Client: My target is the ECF RNA polymerase sigma factor SigW from Bacteroidota, and the site is a mostly helical surface on it.

Target sequence: MSRDKFHRIILPLKDKLFRLAWSIVRDSAEAEDIVQDMFVKLWSKIDEWDNIENLEAYCFRATKNLALDRMESLEIRKTENISPELESSTFTDRVTPFNKLEETERYTLLYNCIDQLPEKQKMVFQLREIEGMSYREIADTLQMSEEMVKVSLFRARGRLKKQLSGRRE

Starting minibinder, 81 residues: MSRELYLEEIEESLEEVYRKLKRFVDRGRRPTPRHLEHLRNTYRSDIAEFQPLRGSGSDPELNRRIERIIREIAELFRRFQ

How does the binder sit on that site?

Consultant: Its first two helices do most of the work. Binder M1, Y6 and E9 gather around target V151, F154 and R155, and binder E9, D46 and E49 form salt bridges with R155. Binder S13 and E16 lie against target P118. Farther along, binder R23, R27 and R29 meet an acidic stretch that includes target E72 and E80. Every structure and binding effect here comes from computation, not from experiment.

Client: What happens with R29L and T42R together?

Consultant: Computed binding goes down. Binder R29, in the loop after helix 1, has a salt bridge with target E80, which leucine gives up to rest against I76 and T79. On helix 2, binder T42 hydrogen-bonds to target R159, whereas arginine lies against P118 and brings its positive charge near R159. Binder K20 gains a salt bridge with target E75. Either the lost charge pair or the new repulsion could explain the drop, and this design cannot separate them. The starting design remains the running best.

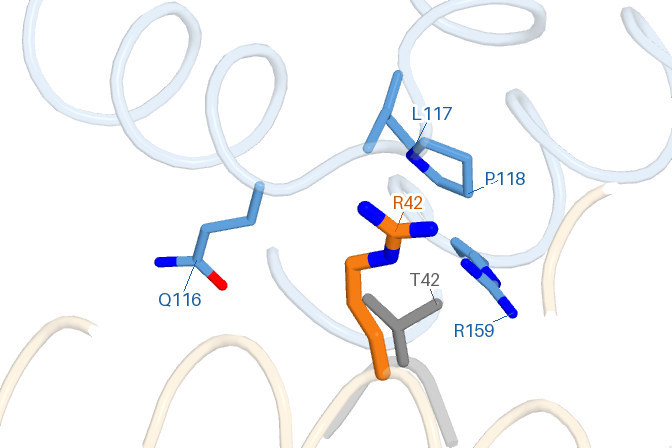
Binder mutation T42R beside target Q116, L117, P118 and R159, with the old side chain in gray, the new one in orange and target residues in blue. In every panel, a dashed line is a polar contact in that particular model; only those that persist from model to model count as bonds in the text.

Client: How about Y6W with E8D?

Consultant: That pair is predicted to be deleterious. Both sit on helix 1. Binder Y6 lies against target F154 and R155, and tryptophan keeps those contacts while adding V151. Binder position 8 only grazes target M148 with either acid. These contacts do not explain the decline, and neither mutation is kept.

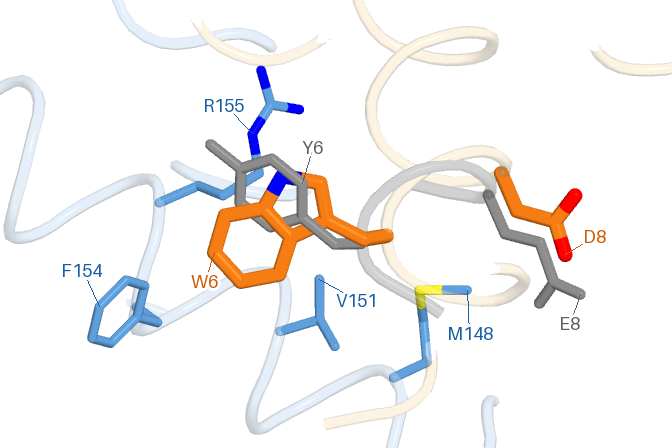
Binder mutations Y6W and E8D with target M148, V151, F154 and R155.

Client: What do S13L and R19Y do?

Consultant: Computed binding goes down sharply. Binder S13, on helix 1, sits against target P118, while binder R19 on the same helix has no consistent partner on the target. The mutant cannot be placed reliably, so there are no new contacts to read. Leucine may be too bulky for the space beside P118, but the tyrosine could also be responsible. The running best is unchanged.

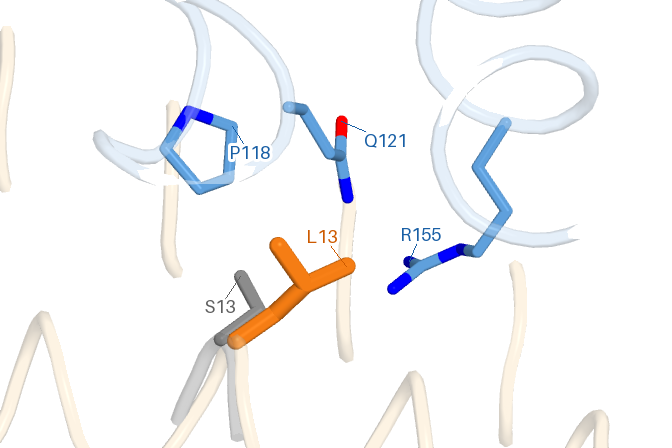
Binder mutation S13L, laid onto the earlier design's pose, with target P118, Q121 and R155.

Client: And I10Y by itself?

Consultant: It is predicted to be deleterious. Binder I10, on helix 1, only brushes target R155. Tyrosine makes fuller contact with that arginine, but the backbone hydrogen bond between binder E9 and R155 disappears. The large ring plausibly disturbs a polar arrangement worth more than the added contact, so isoleucine stays.

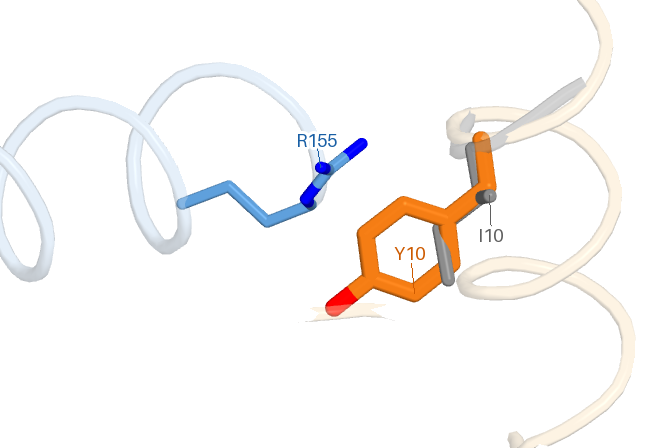
Binder mutation I10Y beside target R155.

Client: What about L5E combined with H38K?

Consultant: Computed binding goes up. On helix 2, binder H38 rests against target Q116. Lysine keeps that contact and adds a hydrogen bond to the backbone of target D115, as suits a long, flexible donor, although it also approaches the positive K122. On helix 1, binder E5 touches target E147 as leucine does, now with like charges close together. Binder F24 also settles against target E75 and I76.

The lysine's chemistry looks the more helpful, but neither mutation is tested alone. Both are carried into the new running best.

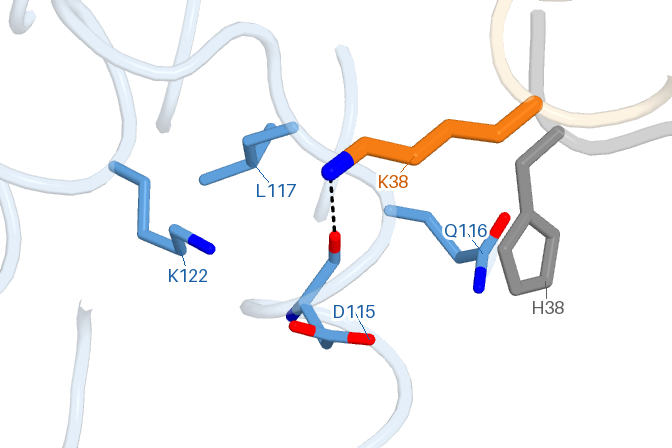
Binder mutation H38K with target D115, Q116, L117 and K122.

Client: On that background, what does P33Y do?

Consultant: It is predicted to be neutral. Binder P33, early in helix 2, lies against target E87, and tyrosine hardly reaches that residue. This suggests that the contact contributes little. The running best keeps its proline.

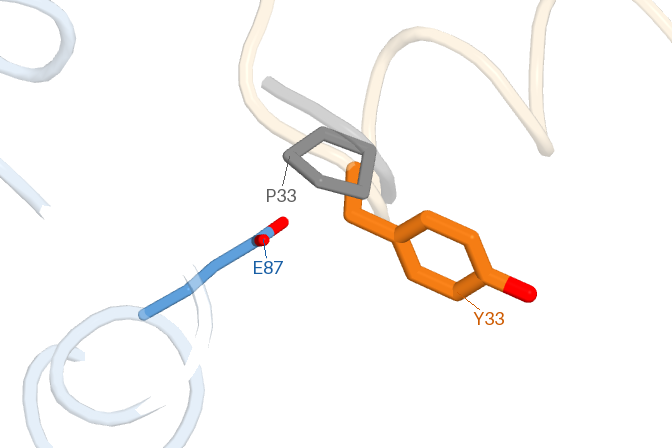
Binder mutation P33Y near target E87.

Client: Suppose R23M is paired with T42R?

Consultant: The prediction is that this pair is beneficial. On helix 1, binder R23 has salt bridges with target E72 and E75. Methionine trades them for a nonpolar side chain lying across E72 and I76.

In the running best, binder T42 simply touches target P118. Arginine extends along Q116, L117 and P118, hydrogen-bonds to the backbones of D115, Q116 and L117, and forms a salt bridge with E119, despite having target K122 nearby. Its guanidinium group is well suited to exposed backbone carbonyls.

The surroundings shift too. Binder K38 exchanges its backbone hydrogen bond for a salt bridge with target D115 and moves clear of K122. Binder S13 gains contact with target P118, binder E16 bonds to the backbone of target K120, and binder K20 loses a salt bridge with target E119.

T42R also appears in the earlier deleterious pair, where it sits near target R159, so its effect may depend on context. Credit belongs to the two mutations jointly, and both join the running best.

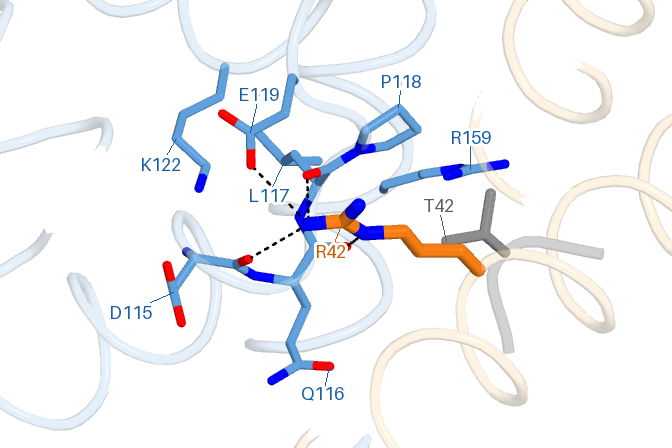
Binder mutation T42R with target D115, Q116, L117, P118, E119, K122 and R159.

Client: What does R29L do on its own?

Consultant: It is predicted to be strongly deleterious. Binder R29 lies against target T79 and E80 and forms a salt bridge with E80. With leucine, no trustworthy bound arrangement emerges. Since this is a single mutation, I infer that the arginine helps anchor this end of the binder, and that its loss may also account for the earlier drop with R29L and T42R. R29 stays.

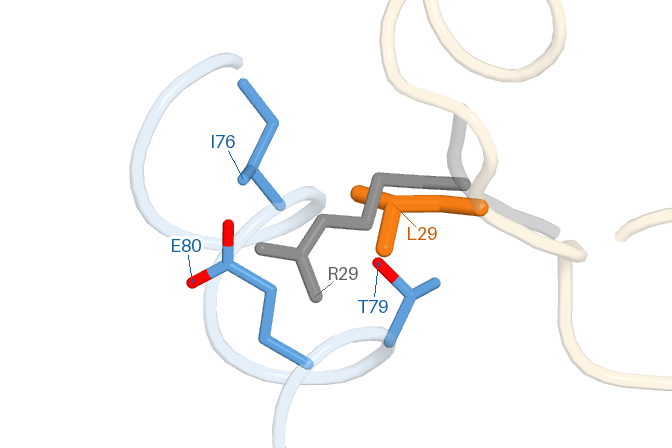
Binder mutation R29L with target I76, T79 and E80.

Client: How does E5D fare?

Consultant: Computed binding holds about level. Binder E5 rests on target E147, while the shorter aspartate only skims E147, M148 and V151. Elsewhere, binder E8 gains contact with target M148, and binder R29 gains a hydrogen bond to target T79. These changes may be minor or may offset one another. The running best retains E5.

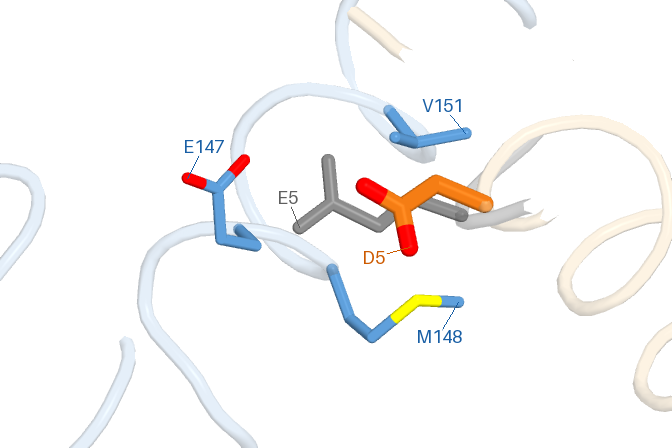
Binder mutation E5D with target E147, M148 and V151.

Client: And S13T?

Consultant: With this mutation, computed binding goes up. Threonine keeps the serine's contact with target P118 and adds a hydrogen bond to target R155. Binder R29 also gains a hydrogen bond to target T79, though that appears with the neutral E5D as well. Threonine retains a hydroxyl and adds just a methyl group, which may orient the hydroxyl toward R155. A small polar site would also fit the steep fall in the design containing S13L. S13T becomes part of the running best.

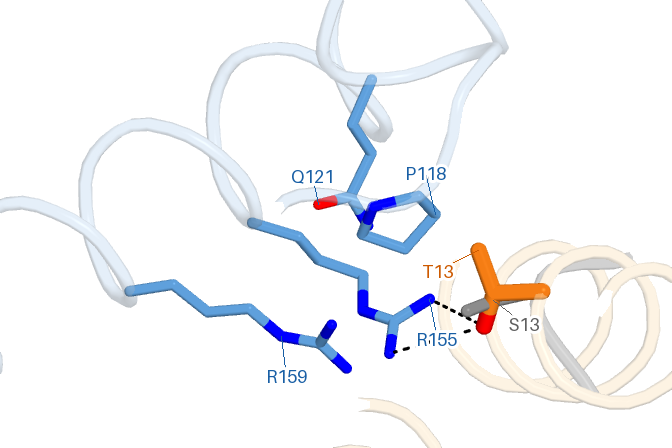
Binder mutation S13T with target P118, Q121, R155 and R159.

Client: With T13 in place, what does E5D do?

Consultant: Again it is predicted to be neutral. The binder glutamate's contact with target E147 gives way to glancing contacts with E147, M148 and V151. On both backgrounds, the length of this acid seems to matter little, and E5 remains.

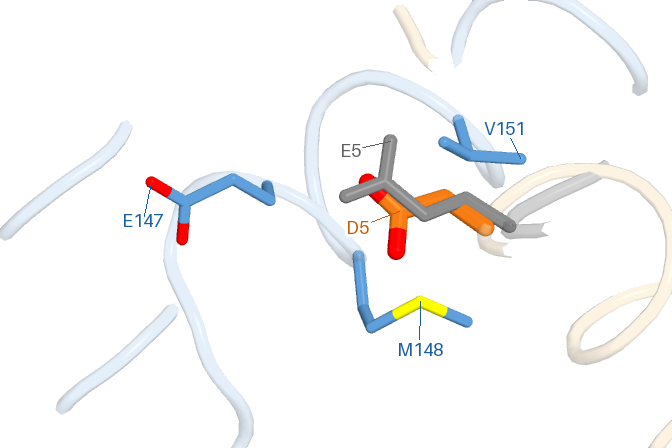
Binder mutation E5D beside target E147, M148 and V151.

Client: What about E12Y together with K20L?

Consultant: There is little change in computed binding. Both mutations remove salt bridges from helix 1. Binder E12 pairs with target K120, and tyrosine leans against that lysine instead. Binder K20 pairs with target E75, whereas leucine touches E72. Binder R29 also loses its close packing against target T79. The new contacts may compensate, or these salt bridges may be worth little, as is common where water competes for the charges. Neither mutation is adopted.

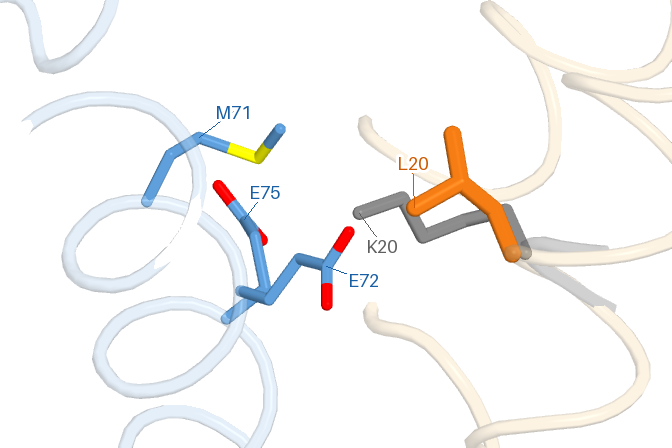
Binder mutation K20L with target M71, E72 and E75.

Client: How does R29F come out?

Consultant: Computed binding goes down a long way. In the running best, binder R29 hydrogen-bonds to target T79 and lies against T79 and E80. Phenylalanine sits on I76 and T79, with no hydrogen bond and no contact with E80. Binder F24 also comes away from target E75 and I76. Taken with R29L, this suggests that a hydrophobic side chain cannot replace the arginine's reach and charged, hydrogen-bonding tip. The running best keeps R29.

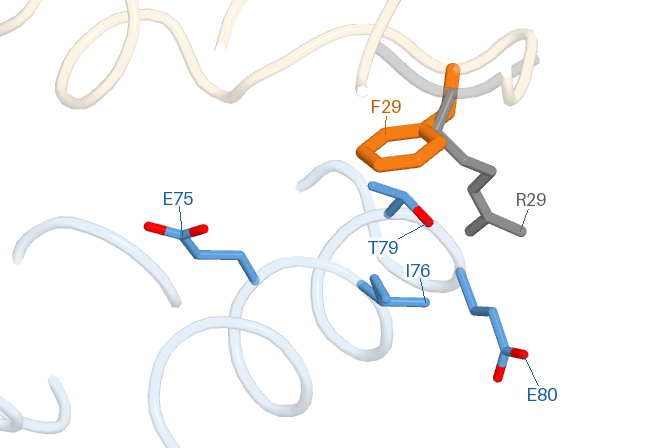
Binder mutation R29F with target E75, I76, T79 and E80.

Client: What is the effect of M1I?

Consultant: The prediction is neutral. At the binder's N-terminus, methionine and isoleucine both cover target V151 and F154. That nonpolar patch appears to accept either shape, and M1 is left in place.

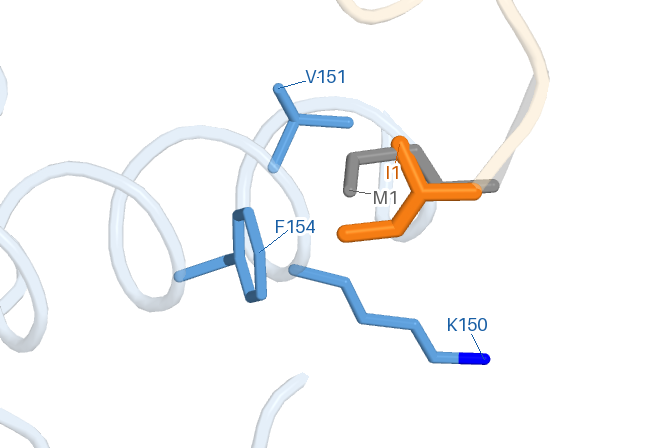
Binder mutation M1I with target K150, V151 and F154.

Client: And R34M with R42L?

Consultant: Computed binding stays about the same. On helix 2, binder R34 only grazes target T90, and methionine finds no lasting contact. Leucine at binder position 42 still lies against target L117 and P118. It gives up the arginine's backbone hydrogen bonds and its salt bridge with E119, but also removes a positive charge near K122.

Meanwhile, binder S45 gains a hydrogen bond to target R159. Binder K38 switches from its salt bridge with target D115 to a backbone hydrogen bond, and is again close to K122. These rearrangements may compensate, so the polar contacts of R42 do not appear indispensable. Neither mutation is carried forward.

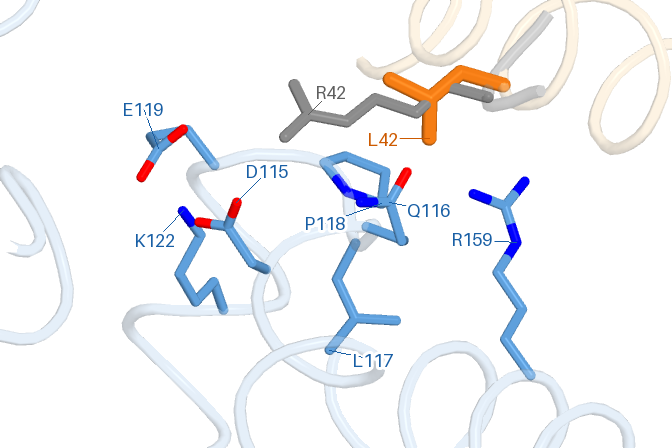
Binder mutation R42L with target D115, Q116, L117, P118, E119, K122 and R159.

Client: Which design is best overall?

Consultant: The one carrying L5E, S13T, R23M, H38K and T42R. Its computed binding is far above that of the starting design, and its interface is predicted with confidence.

Final sequence: MSREEYLEEIEETLEEVYRKLKMFVDRGRRPTPRHLEKLRNRYRSDIAEFQPLRGSGSDPELNRRIERIIREIAELFRRFQ

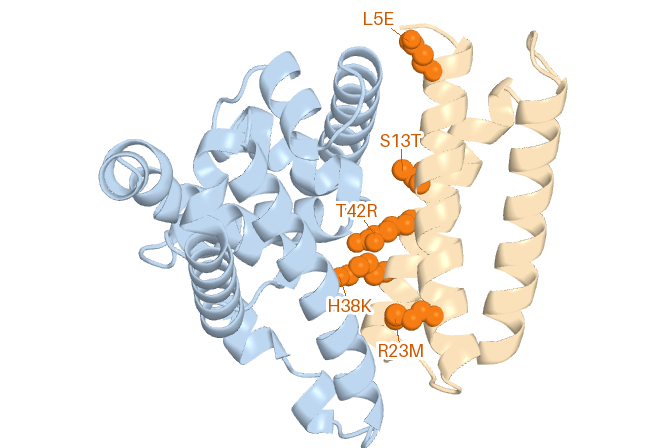
The whole final complex, with the target in pale blue, the binder in pale orange and the side chains that differ from the start as orange spheres.

Client: So what does this target want from a binder?

Consultant: The predictions most clearly favor arginine at binder position 29, facing target T79 and E80, and threonine at position 13, where a small hydroxyl-bearing side chain meets target P118 and R155. As pairs, they favor binder E5 with K38, and M23 with R42. These put long, basic side chains along target D115 to E119, and methionine beside binder F24 on target I76. Contact with target L117 and P118 may be what position 42 chiefly needs, since leucine is tolerated there alongside R34M.

The best design also surrounds target R155 with binder E9, D46 and E49, the latter two pairing with R159 as well, although no mutation tests those acids. Binder M1 and Y6 cover the nonpolar patch around target F154. There appears to be some latitude at binder positions 1, 5, 12, 20, 33 and 34.

The predictions argue against leucine or phenylalanine at position 29, tyrosine at position 10, and the combinations S13L with R19Y and Y6W with E8D. Overall, they favor preserving the polar contacts around target T79, E80 and R155 over adding hydrophobic bulk there.